A tyrosine on a helix of the SpoIIAA-like protein from Hymenobacter marked the site studied here, among leucine, valine and charged neighbours. The binder was a nanobody. All structures and binding effects were computed estimates that would need confirming by experiment.

Target sequence: MTPVFANDAGELLAHPAGYALLRYRPGATDVEALAALLTRMGRLLVQRRWSYLLSDALELPTLPPACKDWMVTEWIGGRIERPPVVHVAVVQPAAVLARLSTYEMQAQAQGRTRYYHFADEPAAHAFVVARLGG

Starting nanobody: EVQLVESGGGLVQPGGSLRLSCAASGFTFSKNEMHWVRQAPGKGLEWIGRIDDDGSTKYAPSLKSLVTISRDNSKNTLYLQMNSLRAEDTATYYCVRLAVTEYGNAFVHWGQGTTVTVSS

Folding the sequences together gives this model.
Amino acid sequence: MTPVFANDAGELLAHPAGYALLRYRPGATDVEALAALLTRMGRLLVQRRWSYLLSDALELPTLPPACKDWMVTEWIGGRIERPPVVHVAVVQPAAVLARLSTYEMQAQAQGRTRYYHFADEPAAHAFVVARLGG
Amino acid sequence: EVQLVESGGGLVQPGGSLRLSCAASGFTFSKNEMHWVRQAPGKGLEWIGRIDDDGSTKYAPSLKSLVTISRDNSKNTLYLQMNSLRAEDTATYYCVRLAVTEYGNAFVHWGQGTTVTVSS
Repeated sequence: MTPVFANDAGELLAHPAGYALLRYRPGATDVEALAALLTRMGRLLVQRRWSYLLSDALELPTLPPACKDWMVTEWIGGRIERPPVVHVAVVQPAAVLARLSTYEMQAQAQGRTRYYHFADEPAAHAFVVARLGG
Repeated sequence: EVQLVESGGGLVQPGGSLRLSCAASGFTFSKNEMHWVRQAPGKGLEWIGRIDDDGSTKYAPSLKSLVTISRDNSKNTLYLQMNSLRAEDTATYYCVRLAVTEYGNAFVHWGQGTTVTVSS
């Protein structure tokens, strides 16, 4: 895997199988760091012509309102550069409130972002590889 | 439409017990995972626990010995039993429904909350 970007909110990698890998960190509560991370993620997907993202949210905290608002408006709403449709294989947050909060955000996707939920990264990876190979 | 209405809050003395209820309508209650969440004044949300459709429960470790979640599917009602109440249990208590479809869509619904005040 090739590192692309990292900050306090997480790390972004290019996976050799042809998808973006995003790993959130427990400190993903700063909206500026989160915005930088997701903006770089959108740019990577466009540059590589990729439509699959593995989002490892296992350590994602419950996001503050500013972070949730940014994600809904900018990422889900498509204000940042990103492909018109993205498939996201999500490794679910371990923290129950974080998991509930992510479901609330995902419910606002209008077909631009398709979500698939997994308990661990190996299962999410297998799903993405199967979709890319087929 | 989904409705969740909590009740049973009020003023209790330290060391007391209280049972909260959540009346549910607008969905098949028996098939849904249900949660209790609380928020103390000026604090963030705190997860208390959940009960699955098969009656299995899980609790926040810090509250495990103090609370019991149960459901009565014949009455579409979720319950939270709290014992040995302390001032720090003063909060608004919310009933929360989680519905996850086979296609990955998820819906989270919150009640309006019921307020518990623990004070002498």

Numbering ran sequentially along each chain, without an antibody scheme, and all swaps were in the binder. Initially, Leu98, Val100 and Ala106 of the binder's CDR3 loop lay against that tyrosine, target Tyr103. Framework Val37 and Trp47 covered target Leu97, and framework Trp110 hydrogen-bonded to target Glu104.

Against the starting design, Leu98Met likely won on predicted binding. Methionine kept the leucine's contacts with target Leu100 and Tyr103 and also reached target Arg99, perhaps because it is longer and more flexible. Binder Val100 gained contact with target His117, and binder Trp110 with target Leu100. This variant became the working design.

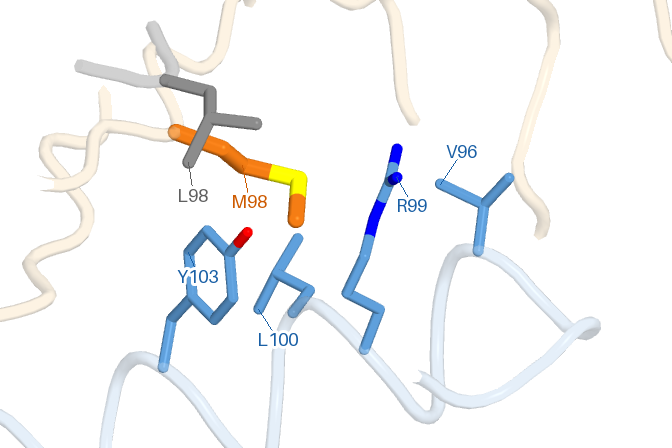
Leu98Met beside target Arg99, Leu100 and Tyr103, with the old side chain gray, the new one orange and target residues blue. Only one of the repeated predictions is pictured each time, with dashes for its possible hydrogen bonds; a bond that most other predictions lack is treated as absent in the text.

For Met98Leu+Ala99Asp, predicted binding worsened sharply. The contacts gained with methionine disappeared, although binder Phe107 picked up target Ala107. Ala99 had grazed target Tyr103, whereas aspartate found no steady partner, so an uncompensated charge may have added to the loss.

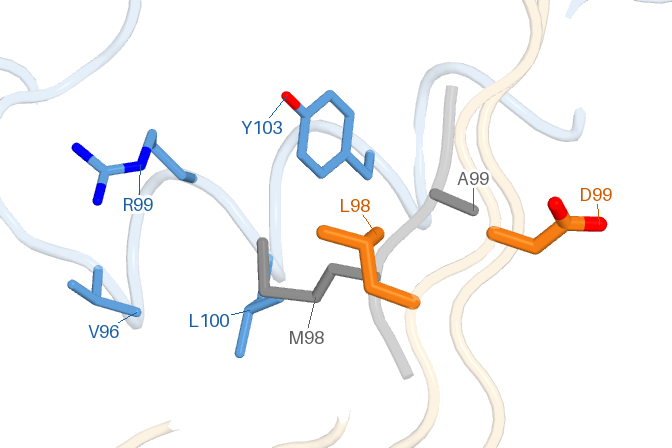
Met98Leu+Ala99Asp with target Arg99, Leu100 and Tyr103.

Ala99Asp+Val108Ala seemed to hurt modelled binding badly. Val108 had rested on target Leu100, Tyr103 and Glu104, a surface alanine would cover poorly. The variant could not be placed reliably, and the two effects could not be separated.

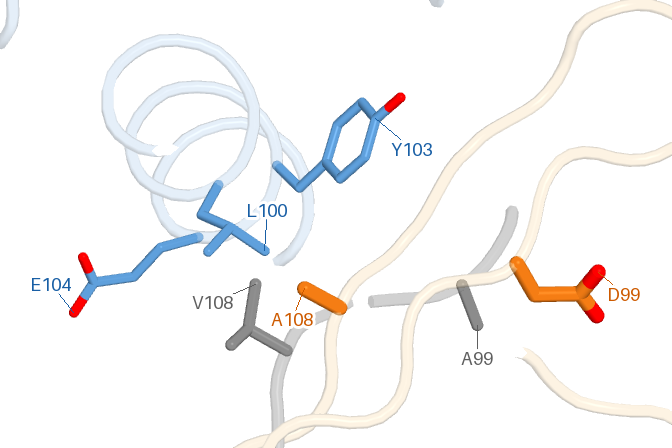
Ala99Asp+Val108Ala with target Leu100, Tyr103 and Glu104.

Our model estimated that Val100Tyr+Val108Leu greatly diminished binding. Both valines had touched target Tyr103, and no dependable arrangement emerged once they were enlarged, possibly because of crowding against the helix.

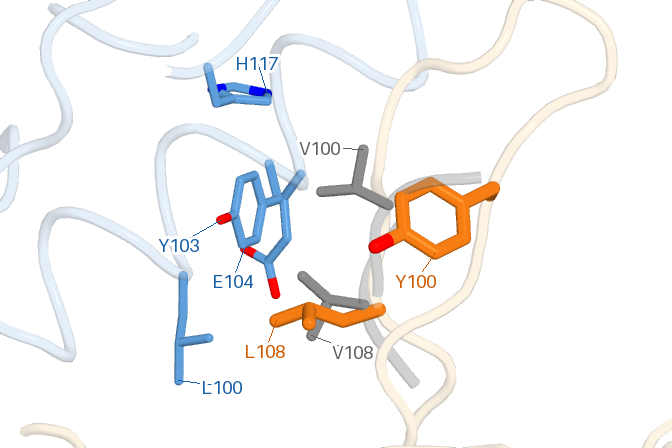
Val100Tyr+Val108Leu with target Leu100, Tyr103, Glu104 and His117.

The Met98Leu+Ala99Gly variant was predicted to bind about as tightly as the working design, and was not adopted. Binder position 98 lost target Arg99, and binder Val100 lost target Tyr103. In exchange, binder His35 met target Val96, while target His117 gained a backbone hydrogen bond with binder Gly104 and contact with binder Ala106. Glycine may have let the loop adjust enough to offset the missing methionine.

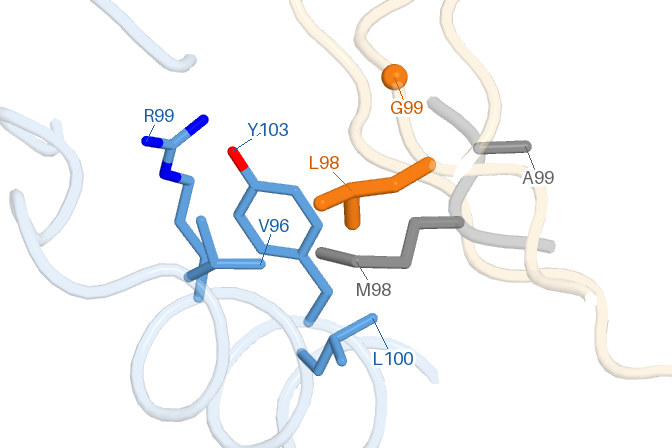
Met98Leu+Ala99Gly with target Val96, Arg99, Leu100 and Tyr103.

Against the working design, Val108Tyr likely lost heavily on computed binding. This swap alone left the complex without a credible geometry, suggesting that the space by target Leu100, Tyr103 and Glu104 could hold a valine but not a large ring.

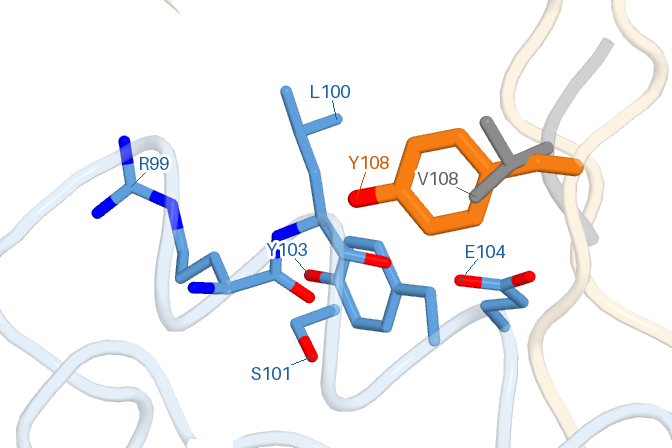
Val108Tyr with target Leu100, Tyr103 and Glu104.

With Glu33Tyr+Met98Trp, expected binding became much worse. The swaps removed a salt bridge from binder Glu33 to target Arg99 and replaced the flexible methionine with a rigid, bulky ring. The resulting structure was too uncertain to show which mattered more.

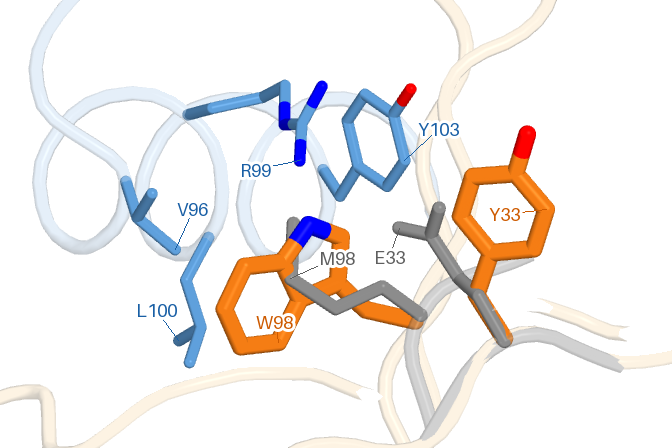
Glu33Tyr+Met98Trp laid onto the earlier design's pose, with target Arg99, Leu100 and Tyr103.

Ala106Ile+Val108His appeared to damage predicted binding severely. Ala106 had fitted against target Tyr103 and Gln106, and Val108 against the same helical face. Excess bulk was again a plausible cause, though no trustworthy structure confirmed it.

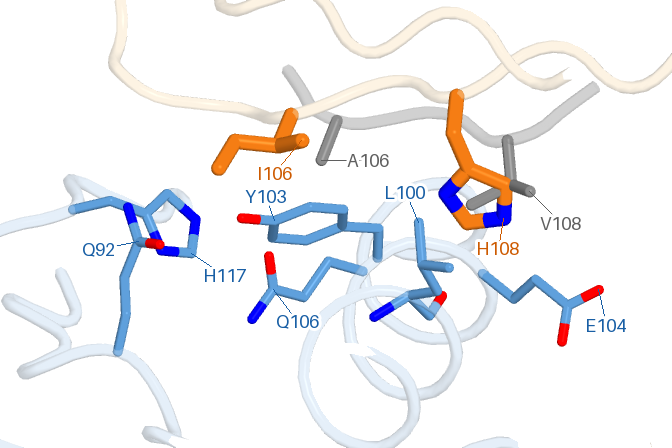
Ala106Ile+Val108His with target Leu100, Tyr103, Glu104 and Gln106.

The model estimated that Glu33Asp+Phe107Leu boosted binding, and both swaps entered the working design. The shorter aspartate gave up the salt bridge to target Arg99. Phe107 had brushed target Tyr103 and Ala107, and leucine brushed only the tyrosine. These contacts did not explain the gain, but the salt bridge appeared dispensable.

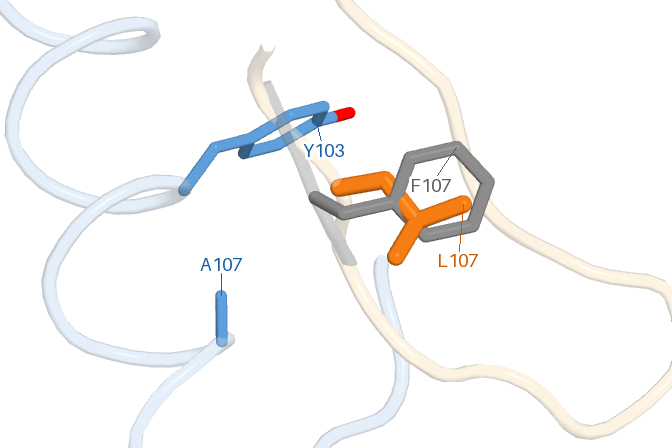
Phe107Leu with target Tyr103 and Ala107.

The Ala99His+Gly104Asp variant was computed to bind far less tightly than the working design, and its placement was unresolved. Ala99 had lightly touched target Tyr103, and Gly104 target Tyr115 and His117. These small residues may have mattered more for loop shape than for contact.

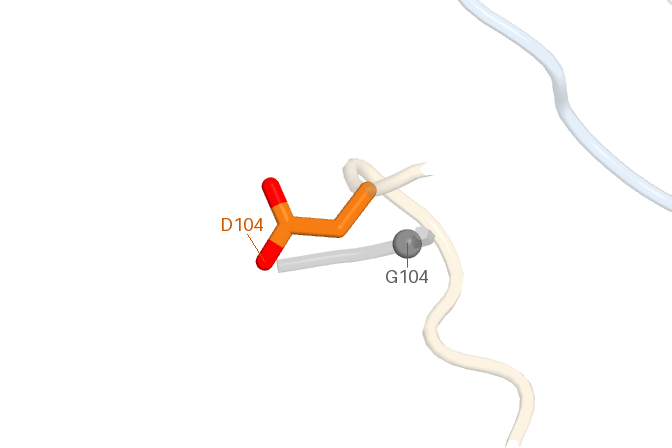
Gly104Asp, with no target residue close enough to be drawn.

Compared with the working design, Val100Asn+Ala106Tyr likely lost by a wide margin on predicted binding. A polar amide replaced the valine lying on target Tyr103 and His117, and a large ring replaced the alanine beside target Gln106. Either could have disrupted packing, but the new contacts could not be established.

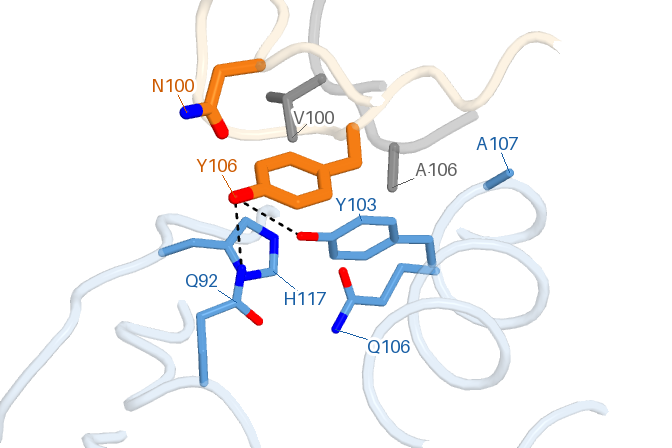
Val100Asn+Ala106Tyr with target Tyr103, Gln106 and His117.

For Tyr103Asp+Ala106Gly, predicted binding improved, and the pair was carried forward. The binder's own Tyr103 had lacked a steady partner, whereas aspartate lay against target Arg114 and hydrogen-bonded to it through its backbone. Their opposite charges may also have helped. Gly106 traded the alanine's packing for backbone hydrogen bonds with target Gln106 and Ala107. Binder Val100 lost target His117, but binder Asn105 now bonded to the backbone of target Gln106, Thr113 and Tyr115. Together, the swaps apparently let the loop settle across both helix and strand.

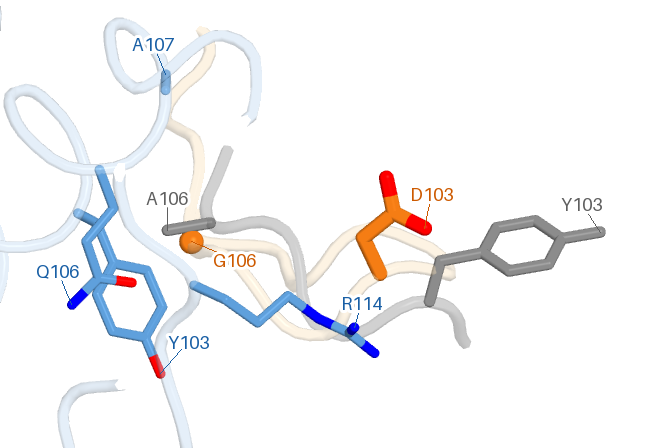
Binder Tyr103Asp+Ala106Gly with target Tyr103, Gln106, Ala107 and Arg114.

Arg50Val seemed to hurt computed binding. It removed a positive CDR2 charge near target Arg99, which should have eased repulsion, but valine made no lasting contact. Binder Val100 lost target Tyr103, and binder Asn105 lost its bonds to target Gln106 and Thr113, although binder Gly104 gained one with target His117. The arginine may have supported the CDR3 conformation.

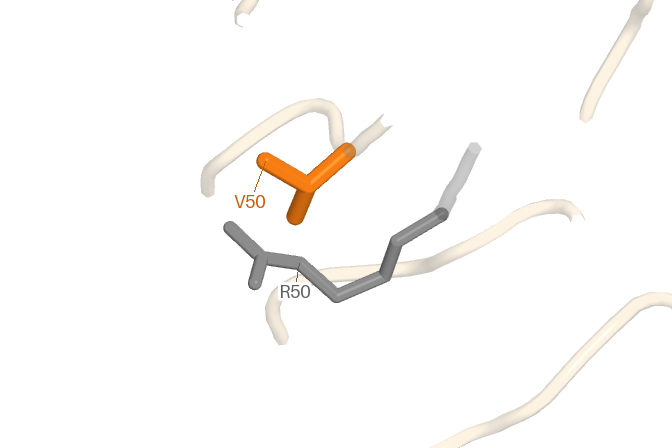
Arg50Val, with no target residue near enough to show.

By the model's estimate, Lys31Glu left binding essentially unchanged, and it was not kept. Neither side chain engaged the target steadily, which probably explained why this CDR1 charge reversal was tolerated. A new backbone hydrogen bond from binder Gly104 to target His117 brought no clear benefit.

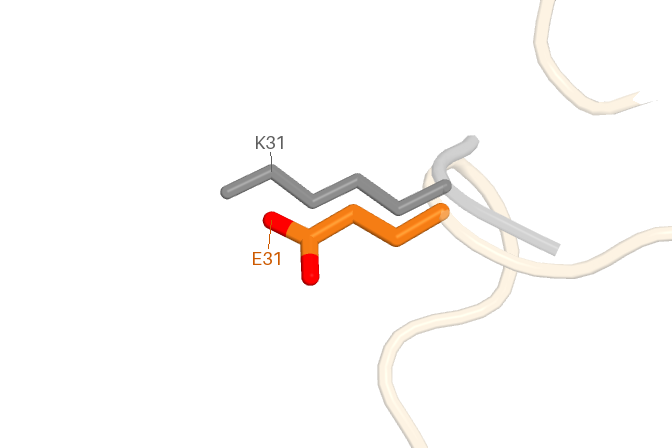
Lys31Glu, with no target residue within drawing range.

The Gly104Asn+Leu107Lys variant was predicted to bind much less tightly than the working design. Asparagine added packing against target Tyr116 and Phe118 and hydrogen bonds with target His117, which binder Val100 also regained. Lysine only skimmed target Tyr103. However, binder Met98, Val100 and Asn105 lost interactions with target Arg99, Tyr103 and Gln106, respectively. The new contacts apparently came at the expense of the hold on the helix.

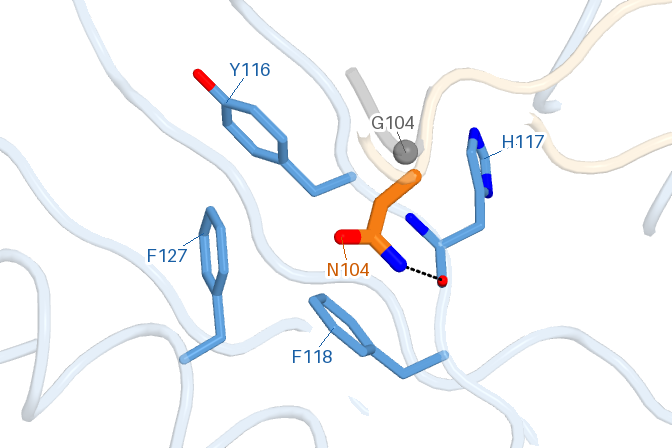
Gly104Asn with target Tyr116, His117 and Phe118, the old binder laid onto the new pose.

Against the working design, Val100Thr+Leu107Asn likely lost substantially on modelled binding. Both polar replacements made only glancing contacts, and the binder shifted. Its His35 and Met98 reached target Val96 and its Ala99 backbone bonded to target Tyr103, but framework Val37 and Leu45 left target Leu97, and binder Asn105 lost its bond to target Gln106. A less hydrophobic loop may have anchored the binder less well.

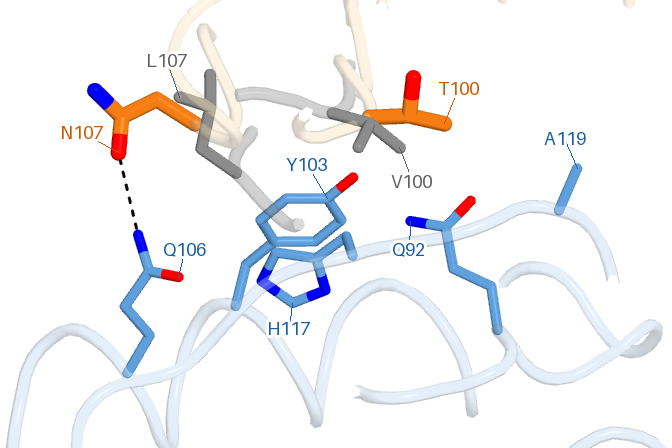
Val100Thr+Leu107Asn with target Tyr103, Gln106 and His117, the old binder laid onto the new pose.

With His35Gln+Asp103Pro, predicted binding worsened greatly, and no well-defined complex resulted. His35 had been at the edge of target Val96, while Asp103 had engaged target Arg114. Proline removes the charge and constrains the backbone, which could have undone that interaction, though the glutamine could not be ruled out.

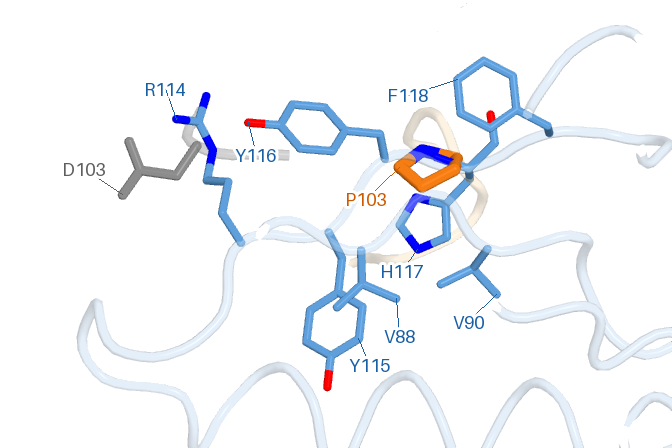
Asp103Pro laid onto the earlier design's pose, with target Arg114, Tyr115 and His117.

Leu107Ile seemed to weaken predicted binding. Leucine had lightly touched target Tyr103 and Ala107, and isoleucine retained only the former. So small a change in contacts explained little, though branching nearer the backbone may have suited the loop less well.

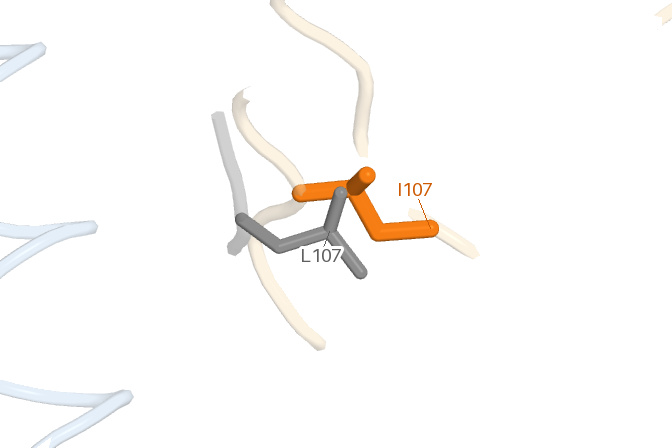
Leu107Ile, the old binder laid onto the new pose, with no target residue close enough to be drawn.

The best design overall carried Glu33Asp+Leu98Met+Tyr103Asp+Ala106Gly+Phe107Leu. It was predicted to bind far better than the starting nanobody, with a confidently modelled interface.

Final nanobody: EVQLVESGGGLVQPGGSLRLSCAASGFTFSKNDMHWVRQAPGKGLEWIGRIDDDGSTKYAPSLKSLVTISRDNSKNTLYLQMNSLRAEDTATYYCVRMAVTEDGNGLVHWGQGTTVTVSS

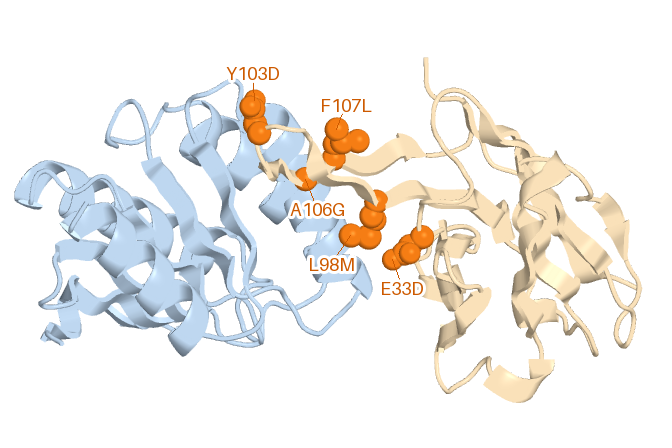
The whole final complex, with the target pale blue, the binder pale orange and side chains that differ from the start as orange spheres.

The predictions favored a binder that combined hydrophobic packing on the target's helical face with hydrogen bonds extending to the adjacent strand. Framework Val37, Leu45 and Trp47 covered target Leu97, and framework Trp110 engaged target Leu100 and Glu104. Around target Tyr103, the preferred binder residues were a flexible methionine at 98 and compact valines at 100 and 108. Binder Asp103, Asn105 and Gly106 supplied polar, largely backbone-mediated links to target Gln106, Ala107 and the strand from Thr113 to Tyr115. Binder position 107 preferred leucine to isoleucine, and binder Arg50 outperformed valine despite the nearby like charge.

The predictions argued against a large ring at binder position 108. On the less direct evidence of paired swaps, they also argued against enlarging binder positions 99, 104 or 106, making position 100 polar or bulky, and gaining peripheral contacts at the cost of those on the target helix.